Redesigning a minibinder against a DUF1844 domain protein

The target is a DUF1844 domain-containing protein from unclassified candidate division Zixibacteria.

Target sequence: MAKSDEKNDDSPKNESGLLFTQLVLSFQAAAWQQMGKVPSMITGKVERNLEMAKHSIDMLGMLEEKTAGNLAESEAKYLKHALFELRMNYLEEAKKGPEKKDEAPTASAESNDAPPGEPNQP

Starting binder sequence: SRSEAMRYVFRKQLEVAAQLGPEGRRRQYEQIRRRYEAYGTPEAREALRVLEEIYREVEREAAQ

The two are predicted to dock like this:
Amino acid sequence: MAKSDEKNDDSPKNESGLLFTQLVLSFQAAAWQQMGKVPSMITGKVERNLEMAKHSIDMLGMLEEKTAGNLAESEAKYLKHALFELRMNYLEEAKKGPEKKDEAPTASAESNDAPPGEPNQP
Amino acid sequence: SRSEAMRYVFRKQLEVAAQLGPEGRRRQYEQIRRRYEAYGTPEAREALRVLEEIYREVEREAAQ
């Protein structure tokens, strides 16, 4: 329901896409914090809670489902990409166990970065 | 890595906020800064450092 004026106030009236992106970003940030990649804004420490990370990611999946057919192309692509990255990182973190134990080898590869190189390369 | 994740999240937060209003980027920066400043942990200090770097980068890009 857009009833804004057409004047150039804060934003033109077509800012609902920006608000949508901001909402998606809020869950992305929560998931990254809950996977231990960004310090918690509540405690100032890096804390890991994969159950809550999964919940945050599932909320985004629900959002994608409920908004299907109703998003601009850029919005749909952004949300799809965000879910893909978060799910991949969630799986990597889940393979490491409750707490990123260091025995997680690089082959880990499960680590989120190294391509092959890890056995004897990076 | 944590640095890469922090940079990505902070940059997106600042970019989206800038599109919501003329002072949005600065307000968002200050809100994030205040949250981490309150804690005094090493992790929060690192987040502040990354936030400062990203804020300067985004401001510079917007000026060009």

All structures and binding outcomes here are computed predictions, with no measured affinities behind them.

Candidate 1. What does E43M, in the binder's third helix, do to binding? Prediction: affinity decreases. Glu43 lies against the target's Pro39, Lys45 and Val46, whereas the methionine version cannot be placed reliably. A long, greasy side chain may suit this spot beside a lysine poorly. The starting design remains the running best.

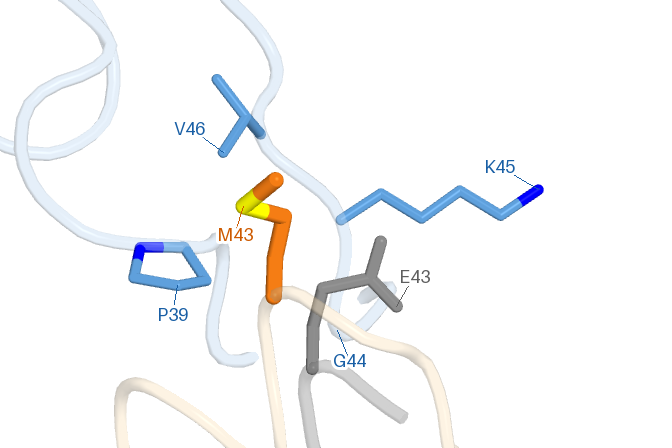
E43M near the target's Pro39, Lys45 and Val46, with the old side chain gray, the new one orange and target residues blue. Only one of the repeated predictions is pictured each time, with dashes for its possible hydrogen bonds; the description keeps to bonds found in a majority of the models.

Candidate 2. How does V50I, further along that helix, compare? Prediction: affinity is essentially unchanged. Neither valine nor the slightly larger isoleucine makes lasting contact with the target, which probably explains the indifference. Val50 stays.

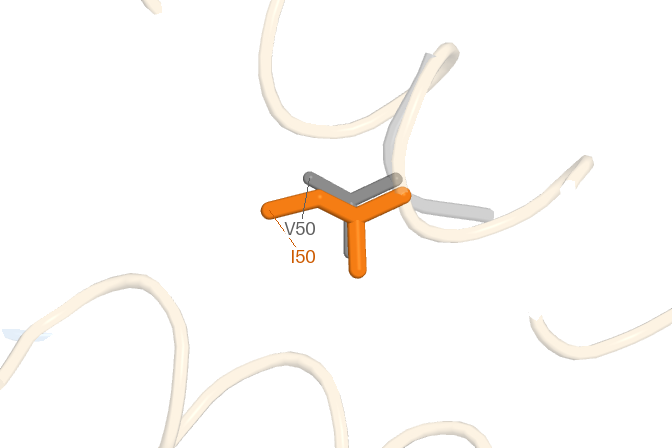
V50I, with no target residue close enough to draw.

Candidate 3. What follows from combining R2Q, Y8F and A47E? Prediction: this is a much poorer binder, and it is dropped. In the running best, Arg2 rests on the target's Lys37 and Val46, Tyr8 grazes its Gln28 and Tyr78, and Ala47 meets its Pro39. The candidate has no dependable bound position. Glutamate could crowd the proline, but the three effects cannot be separated.

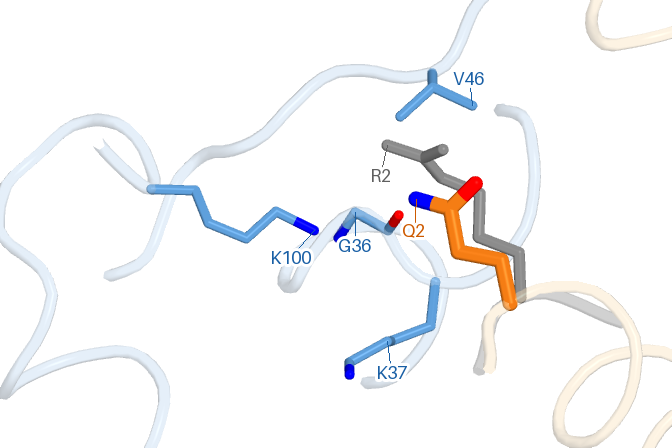
R2Q, overlaid on the earlier design's pose, with the target's Gly36, Lys37 and Val46.

Candidate 4. How does the binder fare with A5K in helix 1 plus I32R and Y36R in helix 2? Prediction: affinity decreases sharply, so none is kept. Ala5 normally sits against the target's Trp32 and Lys37, Ile32 against its Met41, and Tyr36 against its Pro39 and Met41. Long, positive side chains on these largely nonpolar surfaces may explain why no convincing complex emerges.

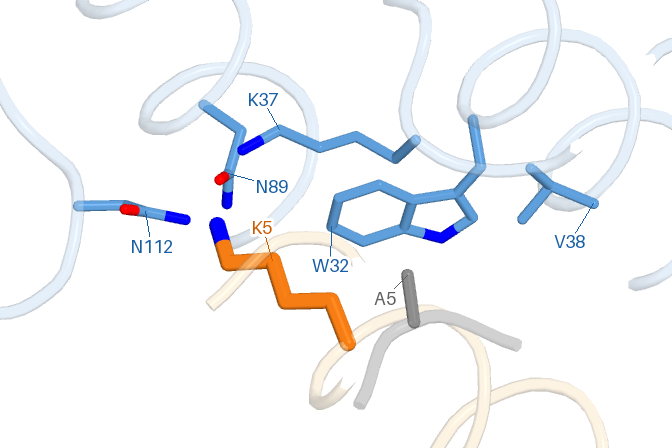
A5K, superimposed on the earlier pose, near the target's Trp32, Lys37 and Val38.

Candidate 5. What about R2P, L20F and Y36F together? Prediction: the set diminishes binding and is discarded. Phenylalanine lacks the hydroxyl with which Tyr36 hydrogen-bonds to the backbone of the target's Pro39. That is a plausible cost, but Arg2 and Leu20, which touches the target's Leu18, also change, and the new binding geometry is uncertain.

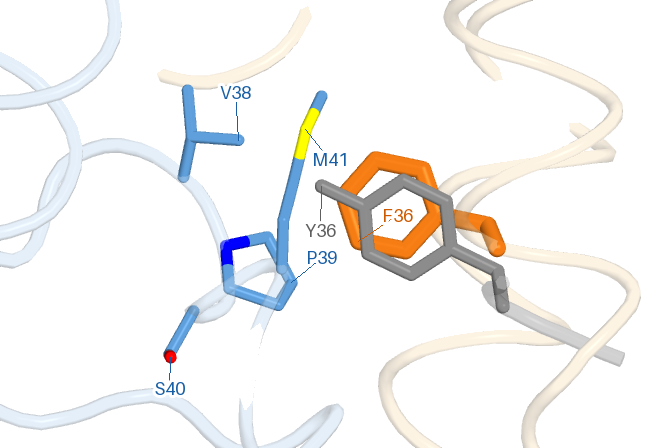
Y36F beside the target's Pro39, Ser40 and Met41.

Candidate 6. Where do F10N in helix 1 and R35G and Y36L in helix 2 lead? Prediction: to a far weaker binder, leaving the running best in place. All three original residues reach the target's Met41, Phe10 only marginally. The replacements remove bulk and the tyrosine hydroxyl, and glycine can loosen a helix. With no trustworthy pose, these remain possible causes only.

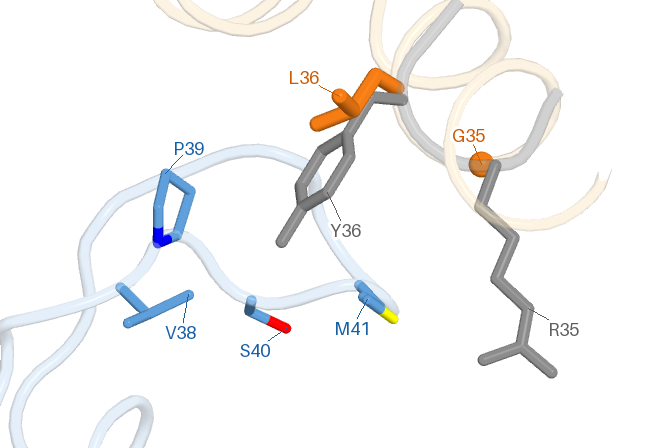
Y36L and R35G, laid onto the earlier pose, with the target's Pro39 and Met41.

Candidate 7. What is the effect of R2D, Y39W and A47G? Prediction: binding is greatly diminished, and the set is rejected. Tyr39, in the loop after binder helix 2, lies along the target from Met41 to Gly44 and hydrogen-bonds to the backbone of Met41 and Ile42. Tryptophan may fit badly there, while glycine removes the methyl group facing the target's Pro39. The candidate's placement is too uncertain to single out a cause.

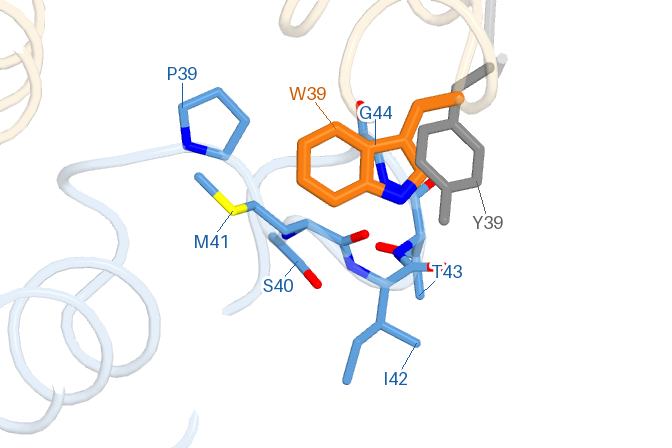
Y39W, overlaid on the earlier pose, along the target's Met41, Ile42, Thr43 and Gly44.

Candidate 8. And Y39N alone, in the same binder loop? Prediction: affinity increases greatly. Asparagine keeps a hydrogen bond to the backbone of the target's Met41 and still touches its Thr43 and Gly44, though it lets go of Ile42. The binder's Ala44 gains a backbone-to-backbone hydrogen bond with the target's Gly44. A compact polar residue may let the two backbones settle together. This becomes the running best.

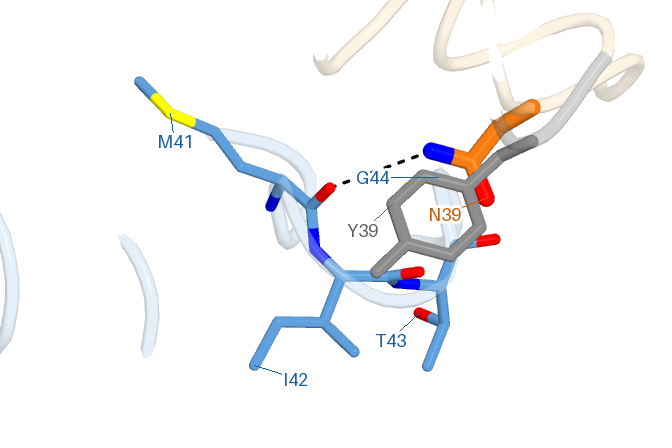
Y39N next to the target's Met41, Ile42, Thr43 and Gly44.

Candidate 9. How do Y36F, N39S and A44D work out on this new background? Prediction: the result is a much poorer binder and is not retained. Each replacement alters a residue that hydrogen-bonds to the target's backbone: Tyr36 to Pro39, Asn39 to Met41, and Ala44 to Gly44. No reliable complex is found, perhaps because this network is disturbed at several points.

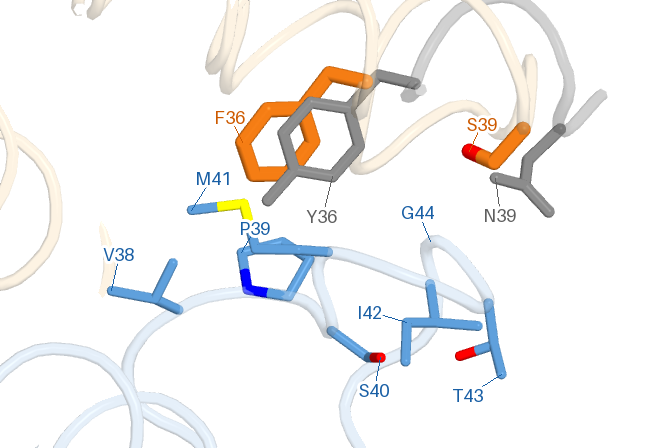
Y36F and N39S with the target's loop from Val38 to Gly44.

Candidate 10. What happens with E43A in helix 3? Prediction: it boosts binding. Glu43 touches the target's Pro39 and Val46, while alanine touches only the proline. Since methionine fared poorly here, the benefit may come from a short, helix-friendly side chain that leaves the target's loop room. Ala43 joins Asn39 in the running best.

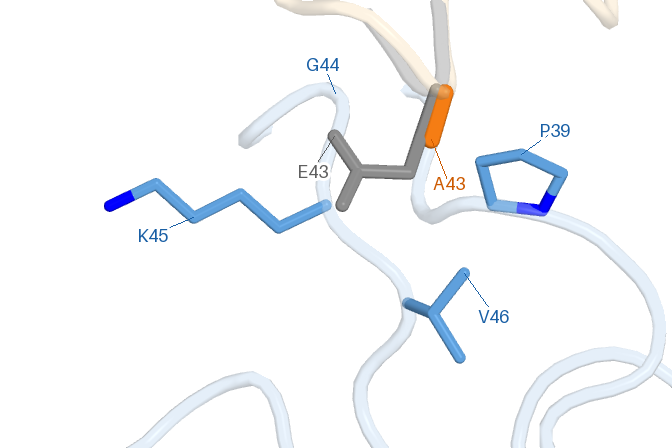
E43A facing the target's Pro39, Lys45 and Val46.

Candidate 11. What does the neighboring replacement A44F do? Prediction: affinity falls steeply. Ala44 only brushes the target's Gly44 in the running best, and the phenylalanine version has no credible docking position. A ring probably cannot fit where the backbones approach so closely. Alanine stays.

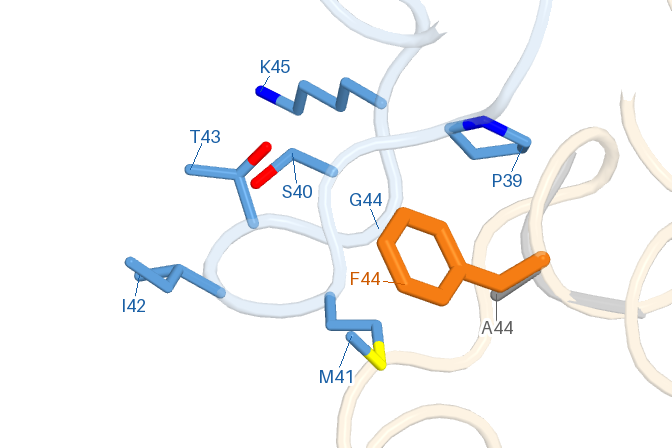
A44F, superimposed on the earlier pose, by the target's loop from Pro39 to Lys45.

Candidate 12. How does Y36Q, in helix 2, perform? Prediction: it makes a much weaker binder. Glutamine still touches the target's Met41 but loses both the packing and the backbone hydrogen bond at its Pro39. Elsewhere, the binder's Arg2 leaves the target's Val46, and the binder's Val16 picks up the target's Thr21. This single replacement suggests that tyrosine's ring and reach matter, and Tyr36 is kept.

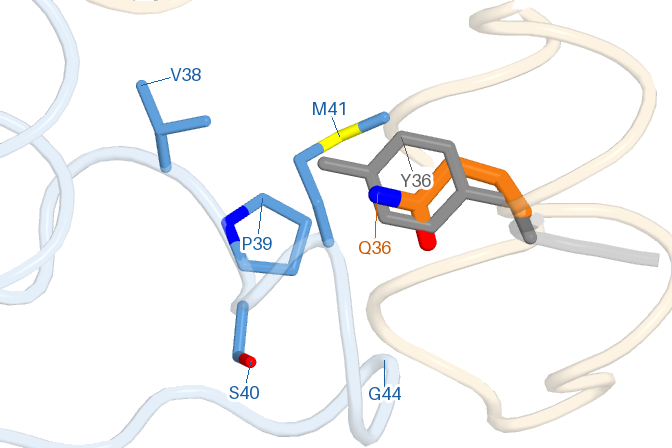
Y36Q near the target's Pro39, Met41 and Gly44.

Candidate 13. What comes of R2L, at the binder's N-terminus? Prediction: binding is strongly diminished, so Arg2 remains. Leucine keeps arginine's contacts with the target's Lys37 and Val46 and trades Gly36 for Val38. Meanwhile the binder's Tyr8 loses a hydrogen bond to the target's Gln28. A shift of helix 1 is possible, but the local contacts hardly explain so large a drop.

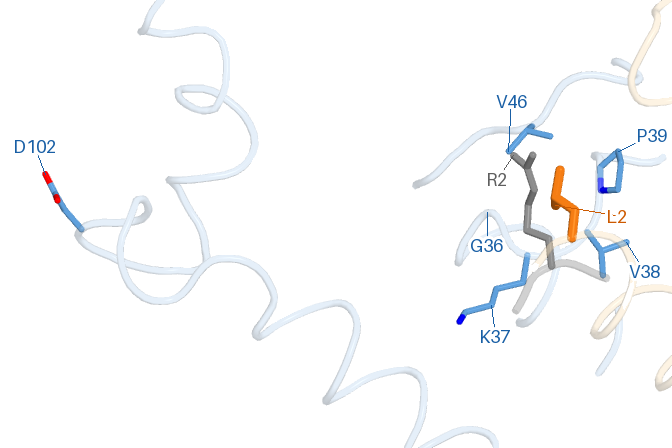
R2L among the target's Gly36, Lys37, Val38 and Val46.

Candidate 14. How does M6V, in helix 1, compare? Prediction: it gives a far poorer binder. Met6 spans the target's Val38 and Pro39, whereas valine reaches only Val38. The shorter, branched side chain probably leaves a gap at the proline, and it is also less suited to a helix. Met6 is retained.

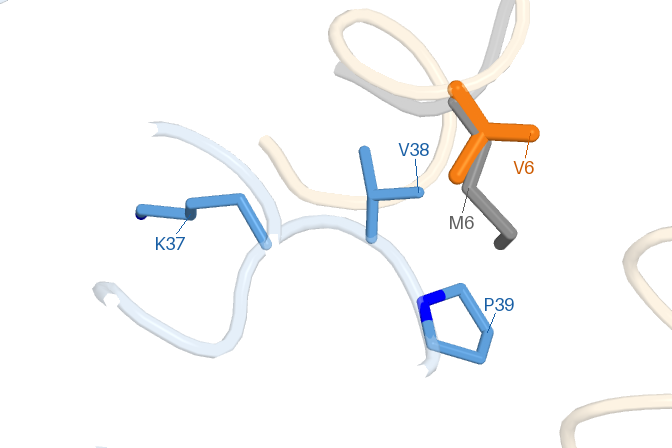
M6V against the target's Lys37, Val38 and Pro39.

Candidate 15. What is the combined effect of N39L in the loop and A43D and I54M in helix 3? Prediction: affinity decreases, and the running best stands. Leu39 adds packing on the target's Met41 and Ile42 but lacks asparagine's hydrogen bond. Asp43 extends to the target's Lys45 and Val46, hydrogen-bonding to the latter's backbone, while position 54 stays off the interface. At the target's Met41, the binder's Arg35 gains a backbone hydrogen bond and its Ile32 loses contact. The gains apparently fail to cover the losses.

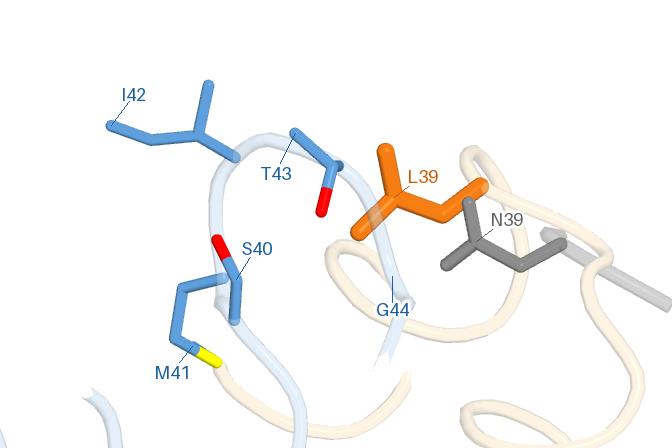
N39L alongside the target's Met41, Ile42, Thr43 and Gly44.

Candidate 16. What does L20Y, at the end of helix 1, bring? Prediction: a weaker binder. Leu20 touches the target's Leu18 and Gln22, but tyrosine keeps only Leu18, although the binder's Val16 gains the target's Thr21. The flat ring may fit this edge less snugly. Leucine stays.

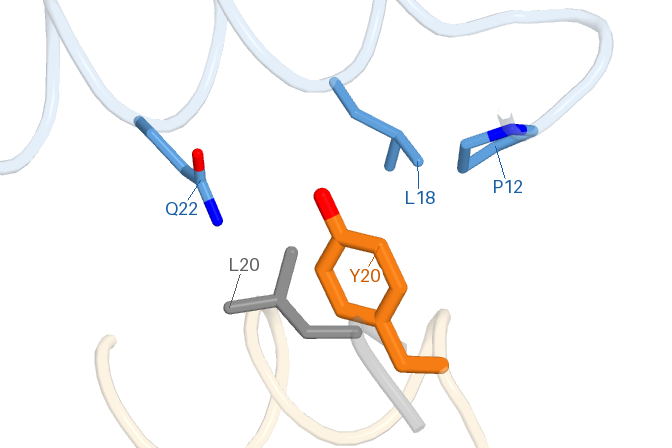
L20Y with the target's Leu18 and Gln22.

Candidate 17. How does N39L behave by itself? Prediction: affinity decreases greatly, and Asn39 is kept. Leucine again covers the target from Met41 to Gly44 without hydrogen-bonding to its backbone. Together with the tyrosine result, this suggests that the site favors a side chain both compact and polar. The milder loss in candidate 15 hints that A43D or I54M partly compensated.

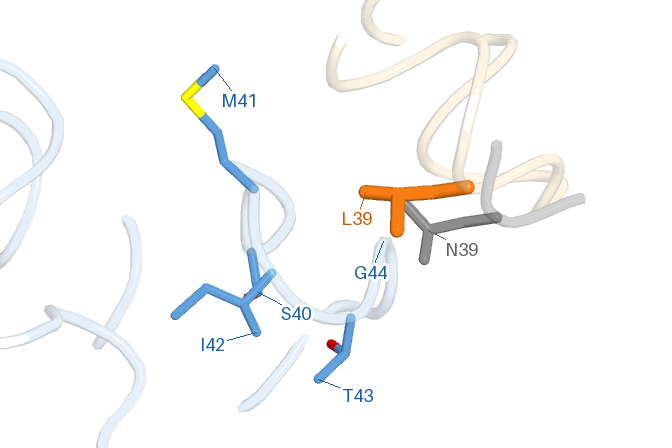
N39L on its own, near the target's Ser40 to Gly44.

Candidate 18. What happens when R2D is combined with E4A and Q19L in helix 1? Prediction: the trio boosts binding and enters the running best. Arg2 lay against the target's Gly36, Lys37 and Val46, whereas Asp2 merely skims Lys37. Position 4 makes no lasting contact either way, and Leu19 meets the target's Leu18 as glutamine did. Removing a positive charge near lysine, stabilizing the helix or pairing two leucines could each help, but none is isolated. R2D also appeared in candidate 7, so its company evidently matters.

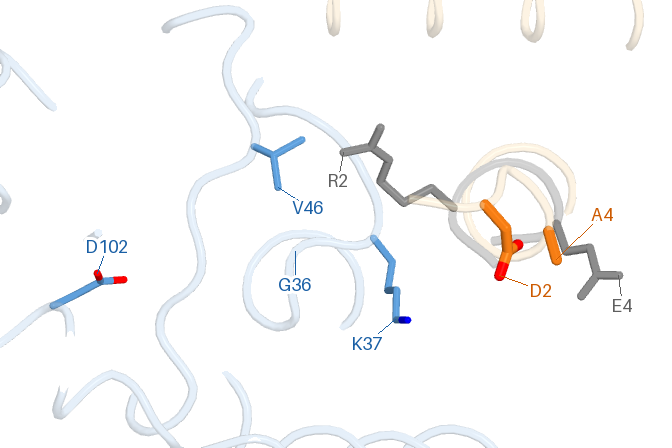
R2D and E4A near the target's Gly36, Lys37 and Val46.

Candidate 19. How does A5L, in helix 1, turn out? Prediction: it is a poorer binder, so Ala5 stays. Leucine keeps the target's Trp32 and Lys37 and adds its Val38. Further along, the binder's Val16 and Leu20 gain the target's Gln22 and Leu19, respectively. However, the binder's Tyr8 loses its hydrogen bond and packing with the target's Gln28, and its Val9 leaves the target's Trp32. The extra bulk may tilt the helix.

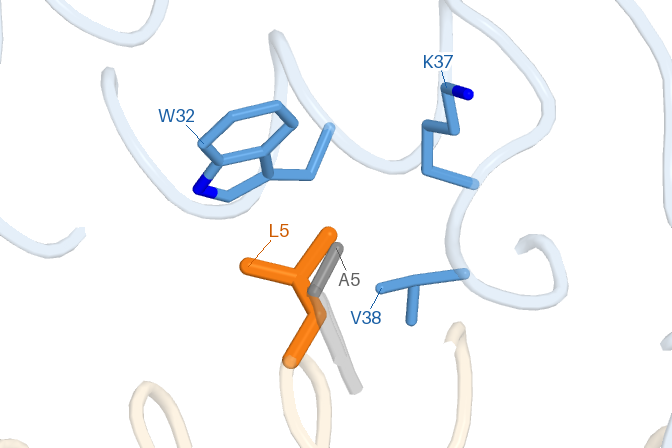
A5L beside the target's Trp32, Lys37 and Val38.

The best design overall is candidate 18, carrying R2D, E4A, Q19L, Y39N and E43A. It is expected to be a much stronger binder than the starting design, and its interface is modelled with confidence.

Final binder sequence: SDSAAMRYVFRKQLEVAALLGPEGRRRQYEQIRRRYEANGTPAAREALRVLEEIYREVEREAAQ

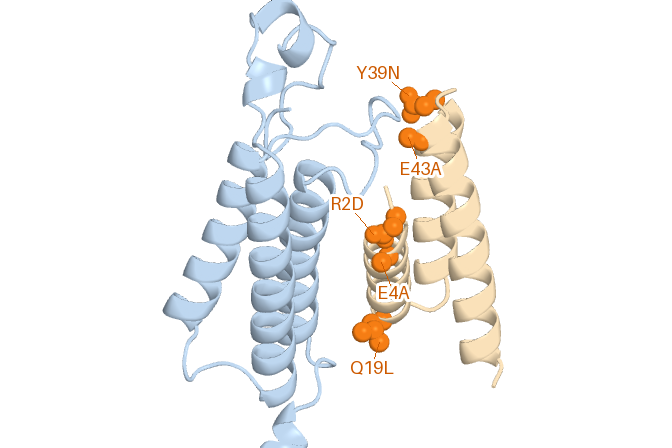
The final complex, with the target pale blue, the binder pale orange and side chains that differ from the start as orange spheres.

What does this target want from a binder? The predictions favor a close fit around its loop from Lys37 to Gly44. The target's Pro39 is enclosed by the binder's Met6, Tyr36, Ala43 and Ala47, and its Met41 by Ile32, Arg35 and Tyr36. The binder's Thr41 and Ala44 hydrogen-bond to the backbone of the target's Gly44. On the binder, favored choices are a long nonpolar side chain at 6, tyrosine at 36, alanine at 43 and 44, and compact, polar asparagine at 39, although its hydrogen bond is not evident in the final model.

Binder helix 1 supplies the other contact surface. Ala5 and Val9 meet the target's Trp32, Tyr8 hydrogen-bonds to its Gln28, and Lys12, Gln13 and Val16 cover its Leu25. The binder's Leu19 and Leu20 reach the target's Leu18 and Gln22, respectively. Asp2, Ala4 and Leu19 are supported only as a group.

The predictions argue against leucine at binder positions 2, 5 and 39, valine at 6, tyrosine at 20, glutamine at 36, methionine at 43 and phenylalanine at 44. Around this target's loop, they favor fit and backbone hydrogen bonding over added bulk.